# A minibinder on the helical face of an antibiotic biosynthesis monooxygenase

The surface covered by this binder belongs to an antibiotic biosynthesis monooxygenase from Paracoccaceae. It consists mainly of two helical stretches, one rich in alanine, with charged side chains around them.

Target sequence: MYKFIITIELEPGTRDQILARAPAAQAAARAEPGCLAYDFFTCTDDPDRLVFVEAWASKAAHEAHLEQEHTKAWIAFHEPKHRSFLFETINACA

Starting design, a 90-residue minibinder: SNIPNMSSKELRKEIKKELESLAKEGKLSKDDPLYKGIVSIQKSGSKEELRDLLYLVRFLKQALKDDDPEDVKAAKSALALFAKKFAAEN

Predicted structure:
Amino acid sequence: MYKFIITIELEPGTRDQILARAPAAQAAARAEPGCLAYDFFTCTDDPDRLVFVEAWASKAAHEAHLEQEHTKAWIAFHEPKHRSFLFETINACA
Amino acid sequence: SNIPNMSSKELRKEIKKELESLAKEGKLSKDDPLYKGIVSIQKSGSKEELRDLLYLVRFLKQALKDDDPEDVKAAKSALALFAKKFAAEN
């Protein structure tokens, strides 16, 4: 299993554009082989913070996801709207 | 109009409406395998599948309205993948 969280600090004023498109991005990714979770979350008190949570059956499944046309279009759309991001992998505690 | 709160019946109705609009406007032929795949899901998909399908169909419709060829390609690719998964499971 390959699981991670991405915390995004957005450029002000871009939130609604991302939220309008995000459900389609979720639907597309969830249709891929090996997608276990693909979820976008908002912060209750910070409109410029988003959290993306992804889980894939394998690292290879995630690599295949990065090659999909829908993923490339989604990345091209949302990444220019980031001020910064923090990528954190999730590992089970033994 | 708020997709997360729609019933399966409302979702099926909206998907049918969007497909008929695309066909009437010449944007997606009823003979297109993609159109047929979407109809198959619209008729027998779960609520979760119908919700995701409606988001993707509306994304395609918006991309066509905006004359955005990369987003049209992305939306059609995503719909084809979704239809392929549904067919394999049913």

The binder's third helix lies along the target's Arg21, Pro23, Ala24, Ala27 and Ala28, while its fourth reaches the target's Ala31, Glu32, Glu69 and His70. Every structure and outcome here is a computed view of the interface, with no laboratory measurement behind it. Each design mutates the baseline, the best binder so far.

## 1. D52T, Y55W and L81A

The binder's Asp52 rests on target Ala27, Tyr55 on target Pro23, and Leu81 on target Ala31 and Glu32. If D52T, Y55W and L81A are applied, predicted binding falls sharply. No reliable pose emerges, so contacts cannot explain the loss.

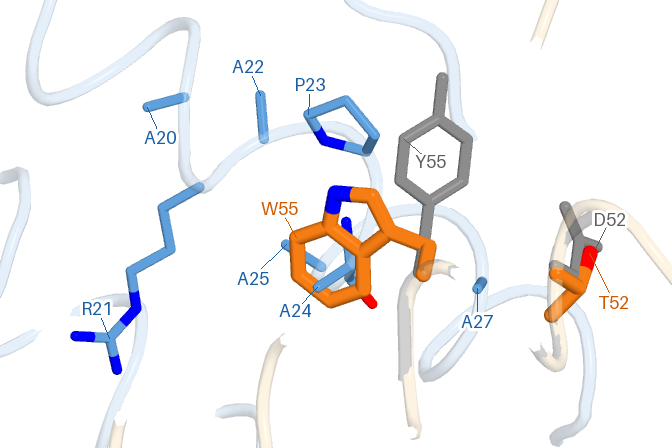
Y55W and D52T are laid onto the earlier pose near target Pro23, Ala24 and Ala27, with old side chains gray, new ones orange and target residues blue. Each close-up shows one of several predicted models, with close polar atoms joined by dashes; only those that persist from model to model count as bonds in the text.

## 2. A78G

The binder's Ala78, in the fourth helix, packs against target Ala28 and His70. Evaluated by computation, A78G neither helps nor hurts binding. Glycine only grazes those residues, suggesting that the methyl group contributes little. The baseline stands.

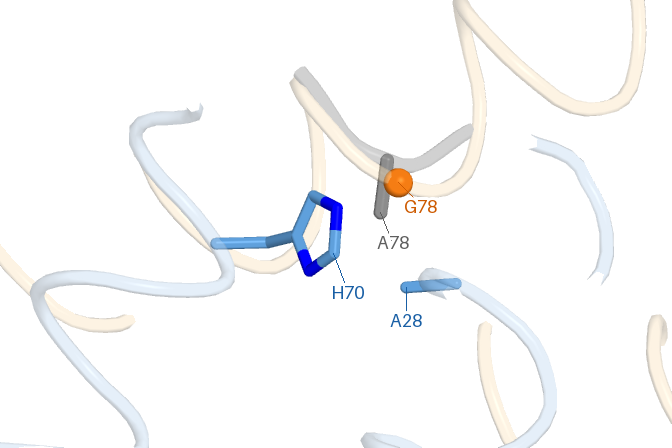
A78G is shown beside target Ala28 and His70.

## 3. D52F, F59Y and D71N

Binder Asp52 meets target Ala27, Phe59 lies against target Arg21 and Ala24, and Asp71 forms a salt bridge with that arginine. After D52F, F59Y and D71N, the binder is expected to bind far more loosely. Its placement is uncertain. The mutations add bulk and remove negative charge, but their effects cannot be separated.

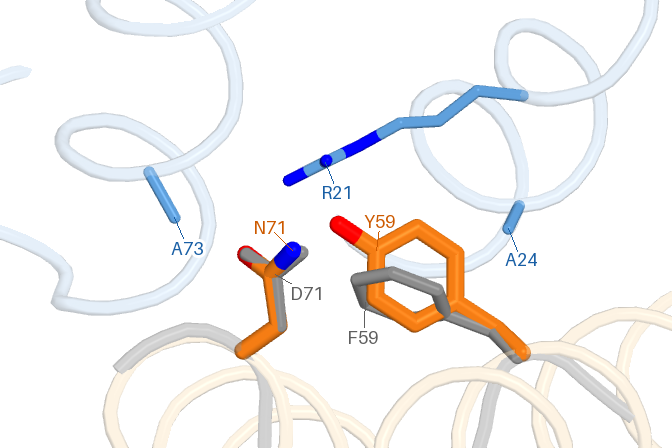
F59Y and D71N are overlaid on the earlier pose near target Arg21, Ala24 and Ala73.

## 4. Y55F, A74I and K85R

Binder Tyr55, Ala74 and Lys85 touch target Pro23, His70 and Ala31, respectively. With Y55F, A74I and K85R, modelled binding is much weaker than the baseline's. There is no dependable pose. A branched isoleucine might crowd target His70, though this remains conjecture.

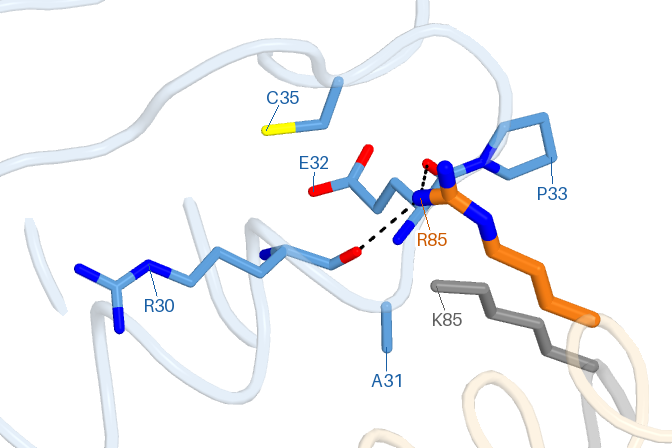
K85R appears with target Arg30, Ala31 and Glu32.

## 5. R51Y, F59W and D71Y

Binder Arg51 sits near the like charge of target Arg30. Binder Phe59 covers target Arg21 and Ala24, and Asp71 pairs with the same arginine. According to the prediction, the R51Y, F59W and D71Y variant binds far worse than the baseline.

Binder Tyr51 makes no lasting contact, while Trp59 adds target His70 to its partners. Binder Tyr71 trades the salt bridge for a hydrogen bond to target Arg21 and packs against Arg21 and Ala73. Additional contacts alone evidently do not ensure a better prediction.

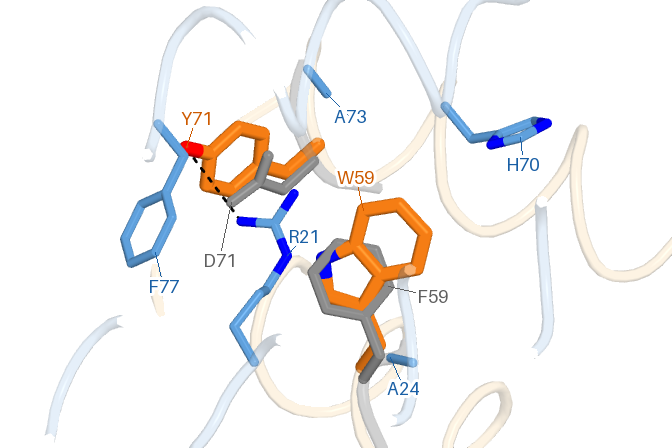
F59W and D71Y are drawn with target Arg21, Ala24, His70 and Ala73.

## 6. D52W, Y55M and K85F

Binder Asp52, Tyr55 and Lys85 line the alanine-rich helix, at target Ala27, Pro23 and Ala31. If D52W, Y55M and K85F are introduced, computed binding drops steeply. The model settles on no clear arrangement. Alanines may offer too shallow a surface for large added rings.

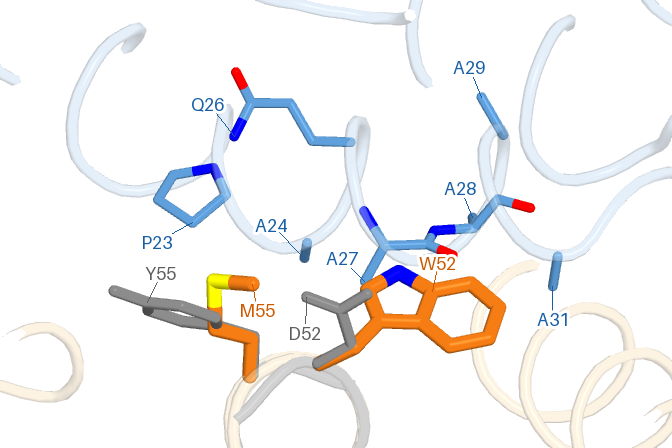
D52W and Y55M are placed on the earlier pose near target Pro23, Ala24 and Ala27.

## 7. D52H, F59P and F82Y

Binder Asp52 contacts target Ala27, Phe59 contacts target Arg21 and Ala24, and Phe82 contacts target Ala31. In the calculation, D52H, F59P and F82Y together hurt binding badly and leave the pose unresolved. Proline lacks the backbone NH needed for helical hydrogen bonding, making it a plausible but unproven cause.

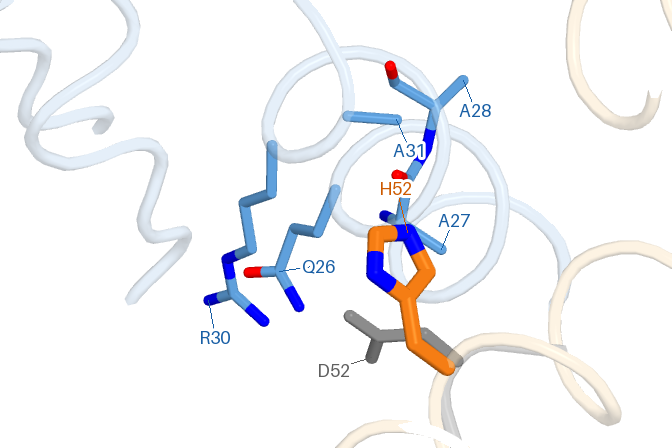
D52H is superimposed on the earlier pose near target Ala27, Arg30 and Ala31.

## 8. F59W

Binder Phe59, in the third helix, leans on target Arg21 and Ala24. After F59W alone, the binder is predicted to bind more tightly, and this becomes the baseline.

The larger indole keeps both partners and reaches target His70, so spanning the two helical stretches probably explains the gain. It comes despite the loss of salt bridges from binder Asp71 to target Arg21 and binder Lys73 to target Glu69, and of binder Ala74's packing on target His70. The setback in design 5 therefore seems to involve R51Y, D71Y or the combination.

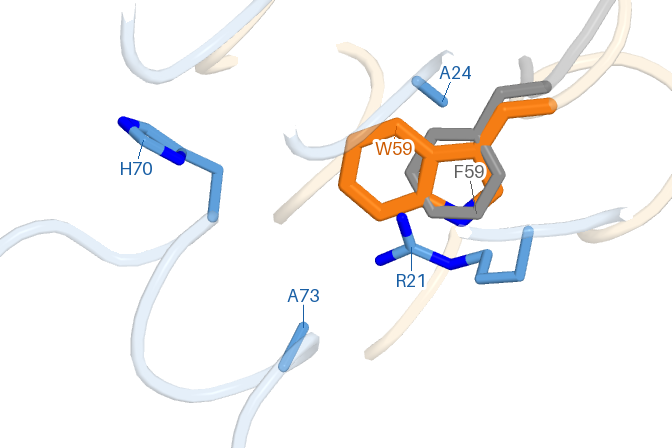
F59W is shown among target Arg21, Ala24, His70 and Ala73.

## 9. A74G

Binder Ala74 now only brushes target Glu69, His70 and Ala73. With A74G, modelled binding is about as strong as the baseline's, which is retained.

Glycine stays equally peripheral. Binder Trp59 gains target Ala73, but Leu56 loses target Ala28, Phe82 loses target Ala31, and Glu70 approaches the like-charged target Glu69. These shifts may cancel.

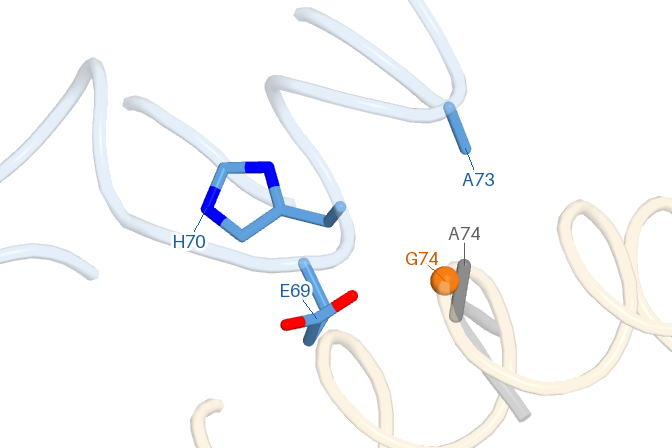
A74G is drawn beside target Glu69, His70 and Ala73.

## 10. Y55L, W59S and D71E

Binder Tyr55 rests on target Pro23, Trp59 spans target Arg21, Ala24 and His70, and Asp71 skims target Arg21 and Ala73. The prediction has the Y55L, W59S and D71E variant binding far worse than the baseline.

Binder Leu55 packs against target Pro23 and Ala24, and Glu71 forms a salt bridge with target Arg21. However, binder Ser59 scarcely reaches target Ala24, and Leu81 leaves target Ala31 and Glu32. Losing the indole is the likeliest cause, although it is not isolated here.

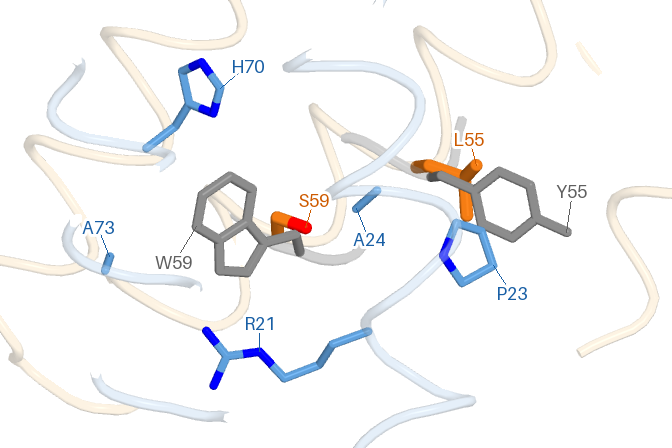
W59S and Y55L appear with target Arg21, Pro23, Ala24 and His70.

## 11. A74G, A78G and L81V

In the fourth helix, binder Ala74 grazes target Glu69, His70 and Ala73, Ala78 meets target His70, and Leu81 covers target Ala31 and Glu32. If A74G, A78G and L81V are applied, predicted binding goes up. All three enter the baseline.

Both glycines touch the target lightly, while binder Val81 keeps leucine's partners and adds target His70. Binder Ser77 now packs on target Glu69, and Asp71 regains its salt bridge to target Arg21, although binder Glu70 nears target Glu69. Smaller side chains may let the helix settle closer. Each glycine was neutral alone, but L81V has no separate test, so the credit belongs to the set.

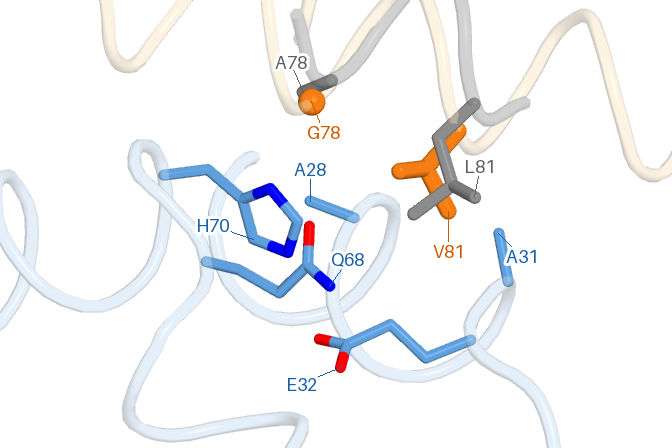
L81V and A78G are shown with target Ala28, Ala31, Glu32 and His70.

## 12. K73T

Binder Lys73 lies against target Glu69, without its original salt bridge. Assessed computationally, K73T neither helps nor hurts binding and is not kept. Threonine preserves the packing, and binder Glu70 is no longer close to target Glu69. A positive charge appears dispensable here.

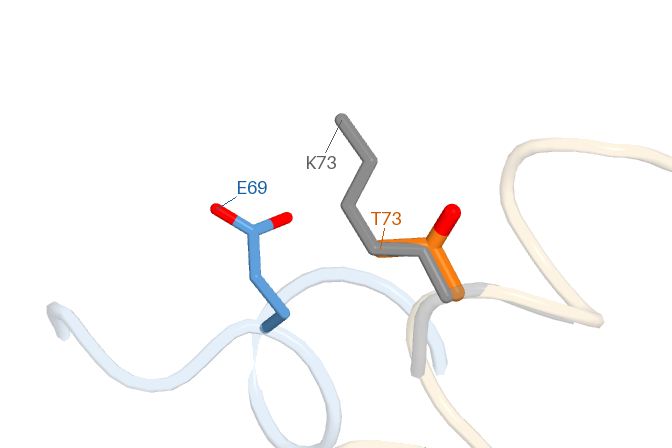
K73T is drawn next to target Glu69.

## 13. Y55F, K73M and G78N

Binder Tyr55 now covers target Pro23 and Ala24, Lys73 touches target Glu69, and Gly78 skims target Ala28 and His70. After Y55F, K73M and G78N, expected binding is far looser, with no trustworthy pose. Asparagine may not fit where alanine and glycine do, but the other mutations cannot be excluded.

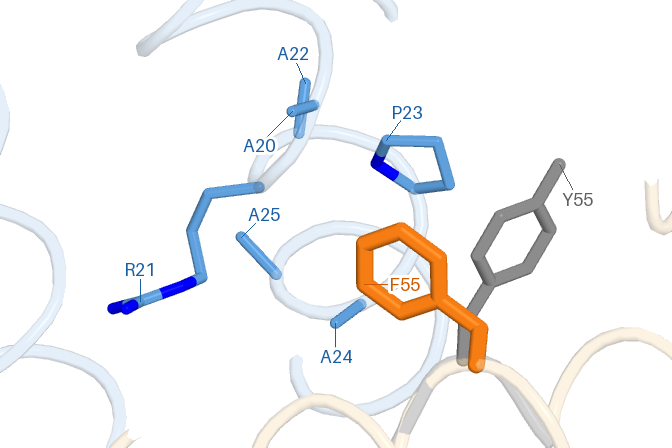
Y55F is laid onto the earlier pose near target Pro23 and Ala24.

## 14. Y55F

Binder Tyr55 presents its phenolic ring to target Pro23 and Ala24. With Y55F alone, computed binding is about as strong as the baseline's, so tyrosine stays.

Phenylalanine keeps both contacts, and binder Phe82 picks up target Ala27. The hydroxyl seems unnecessary, which points to the accompanying mutations in designs 4 and 13.

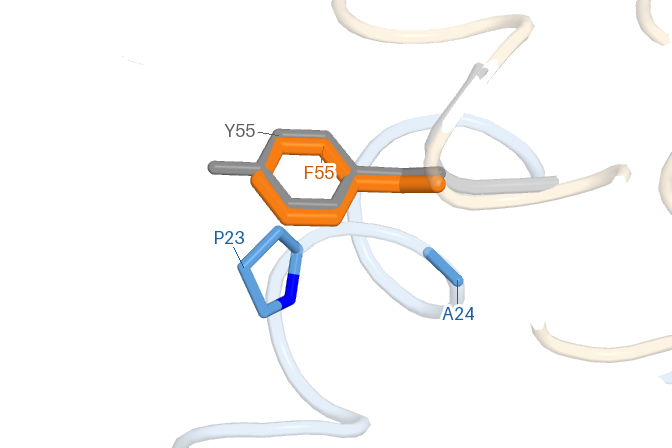
Y55F is shown against target Pro23 and Ala24.

## 15. F82Y

Binder Phe82, in the fourth helix, rests on target Ala31. According to the prediction, the F82Y variant binds much like the baseline, which remains in place. Tyrosine touches target Ala27 as well as Ala31, so the site apparently accommodates a hydroxyl without rewarding it.

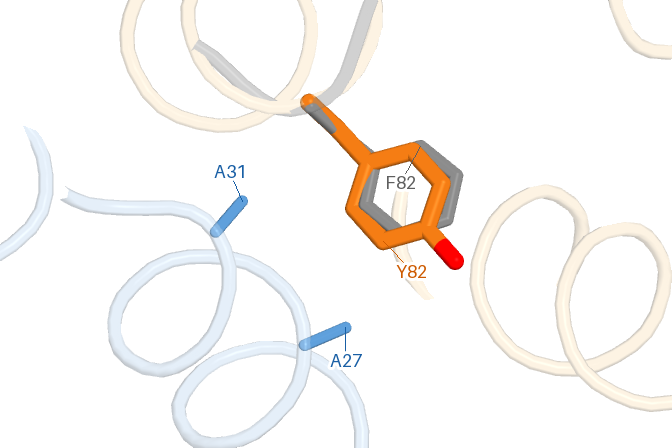
F82Y appears beside target Ala27 and Ala31.

## 16. Y55F, G74L and V81I

Binder Tyr55 packs on target Pro23 and Ala24, Gly74 brushes target Glu69, His70 and Ala73, and Val81 meets target Ala31, Glu32 and His70. If Y55F, G74L and V81I are applied, predicted binding plummets and no credible pose remains. Since Y55F is neutral alone, added bulk at binder position 74, 81 or both is the probable cause.

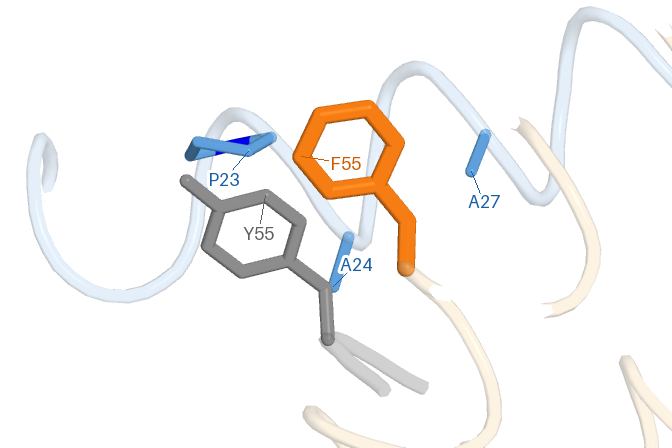
Y55F is drawn with target Pro23, Ala24 and Ala27.

## What the target wants from a binder

The best binder is design 11, carrying F59W, A74G, A78G and L81V. It is predicted to bind far better than the starting design, with a confidently modelled interface.

Final sequence: SNIPNMSSKELRKEIKKELESLAKEGKLSKDDPLYKGIVSIQKSGSKEELRDLLYLVRWLKQALKDDDPEDVKGAKSGLAVFAKKFAAEN

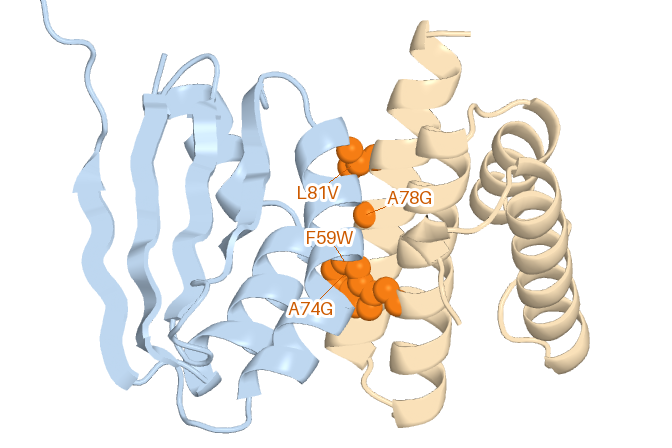
The final complex shows the target in pale blue and the binder in pale orange, with side chains that differ from the start as orange spheres.

On the binder's third helix, the predictions favor tryptophan at 59, spanning target Arg21, Ala24 and His70. Tyrosine or phenylalanine at 55 covers target Pro23 and Ala24. Binder Asp52 and Leu56 also rest on the alanine-rich helix, though neither is tested alone.

On the fourth helix, they favor a low profile: glycines at 74 and 78 together with valine at 81. In this arrangement, binder Ser77 hydrogen-bonds to target His70, Asp71 pairs with target Arg21, and Lys85 hydrogen-bonds to the backbone of target Arg30. Binder position 73 accepts lysine or threonine, and 82 accepts phenylalanine or tyrosine.

The predictions discourage bulk at binder positions 74 and 78, serine or proline at 59, and replacement of Asp52 or Asp71. Each warning rests on combined mutations and is correspondingly tentative. Overall, close fit around the target's alanines and His70 appears to matter more than added salt bridges.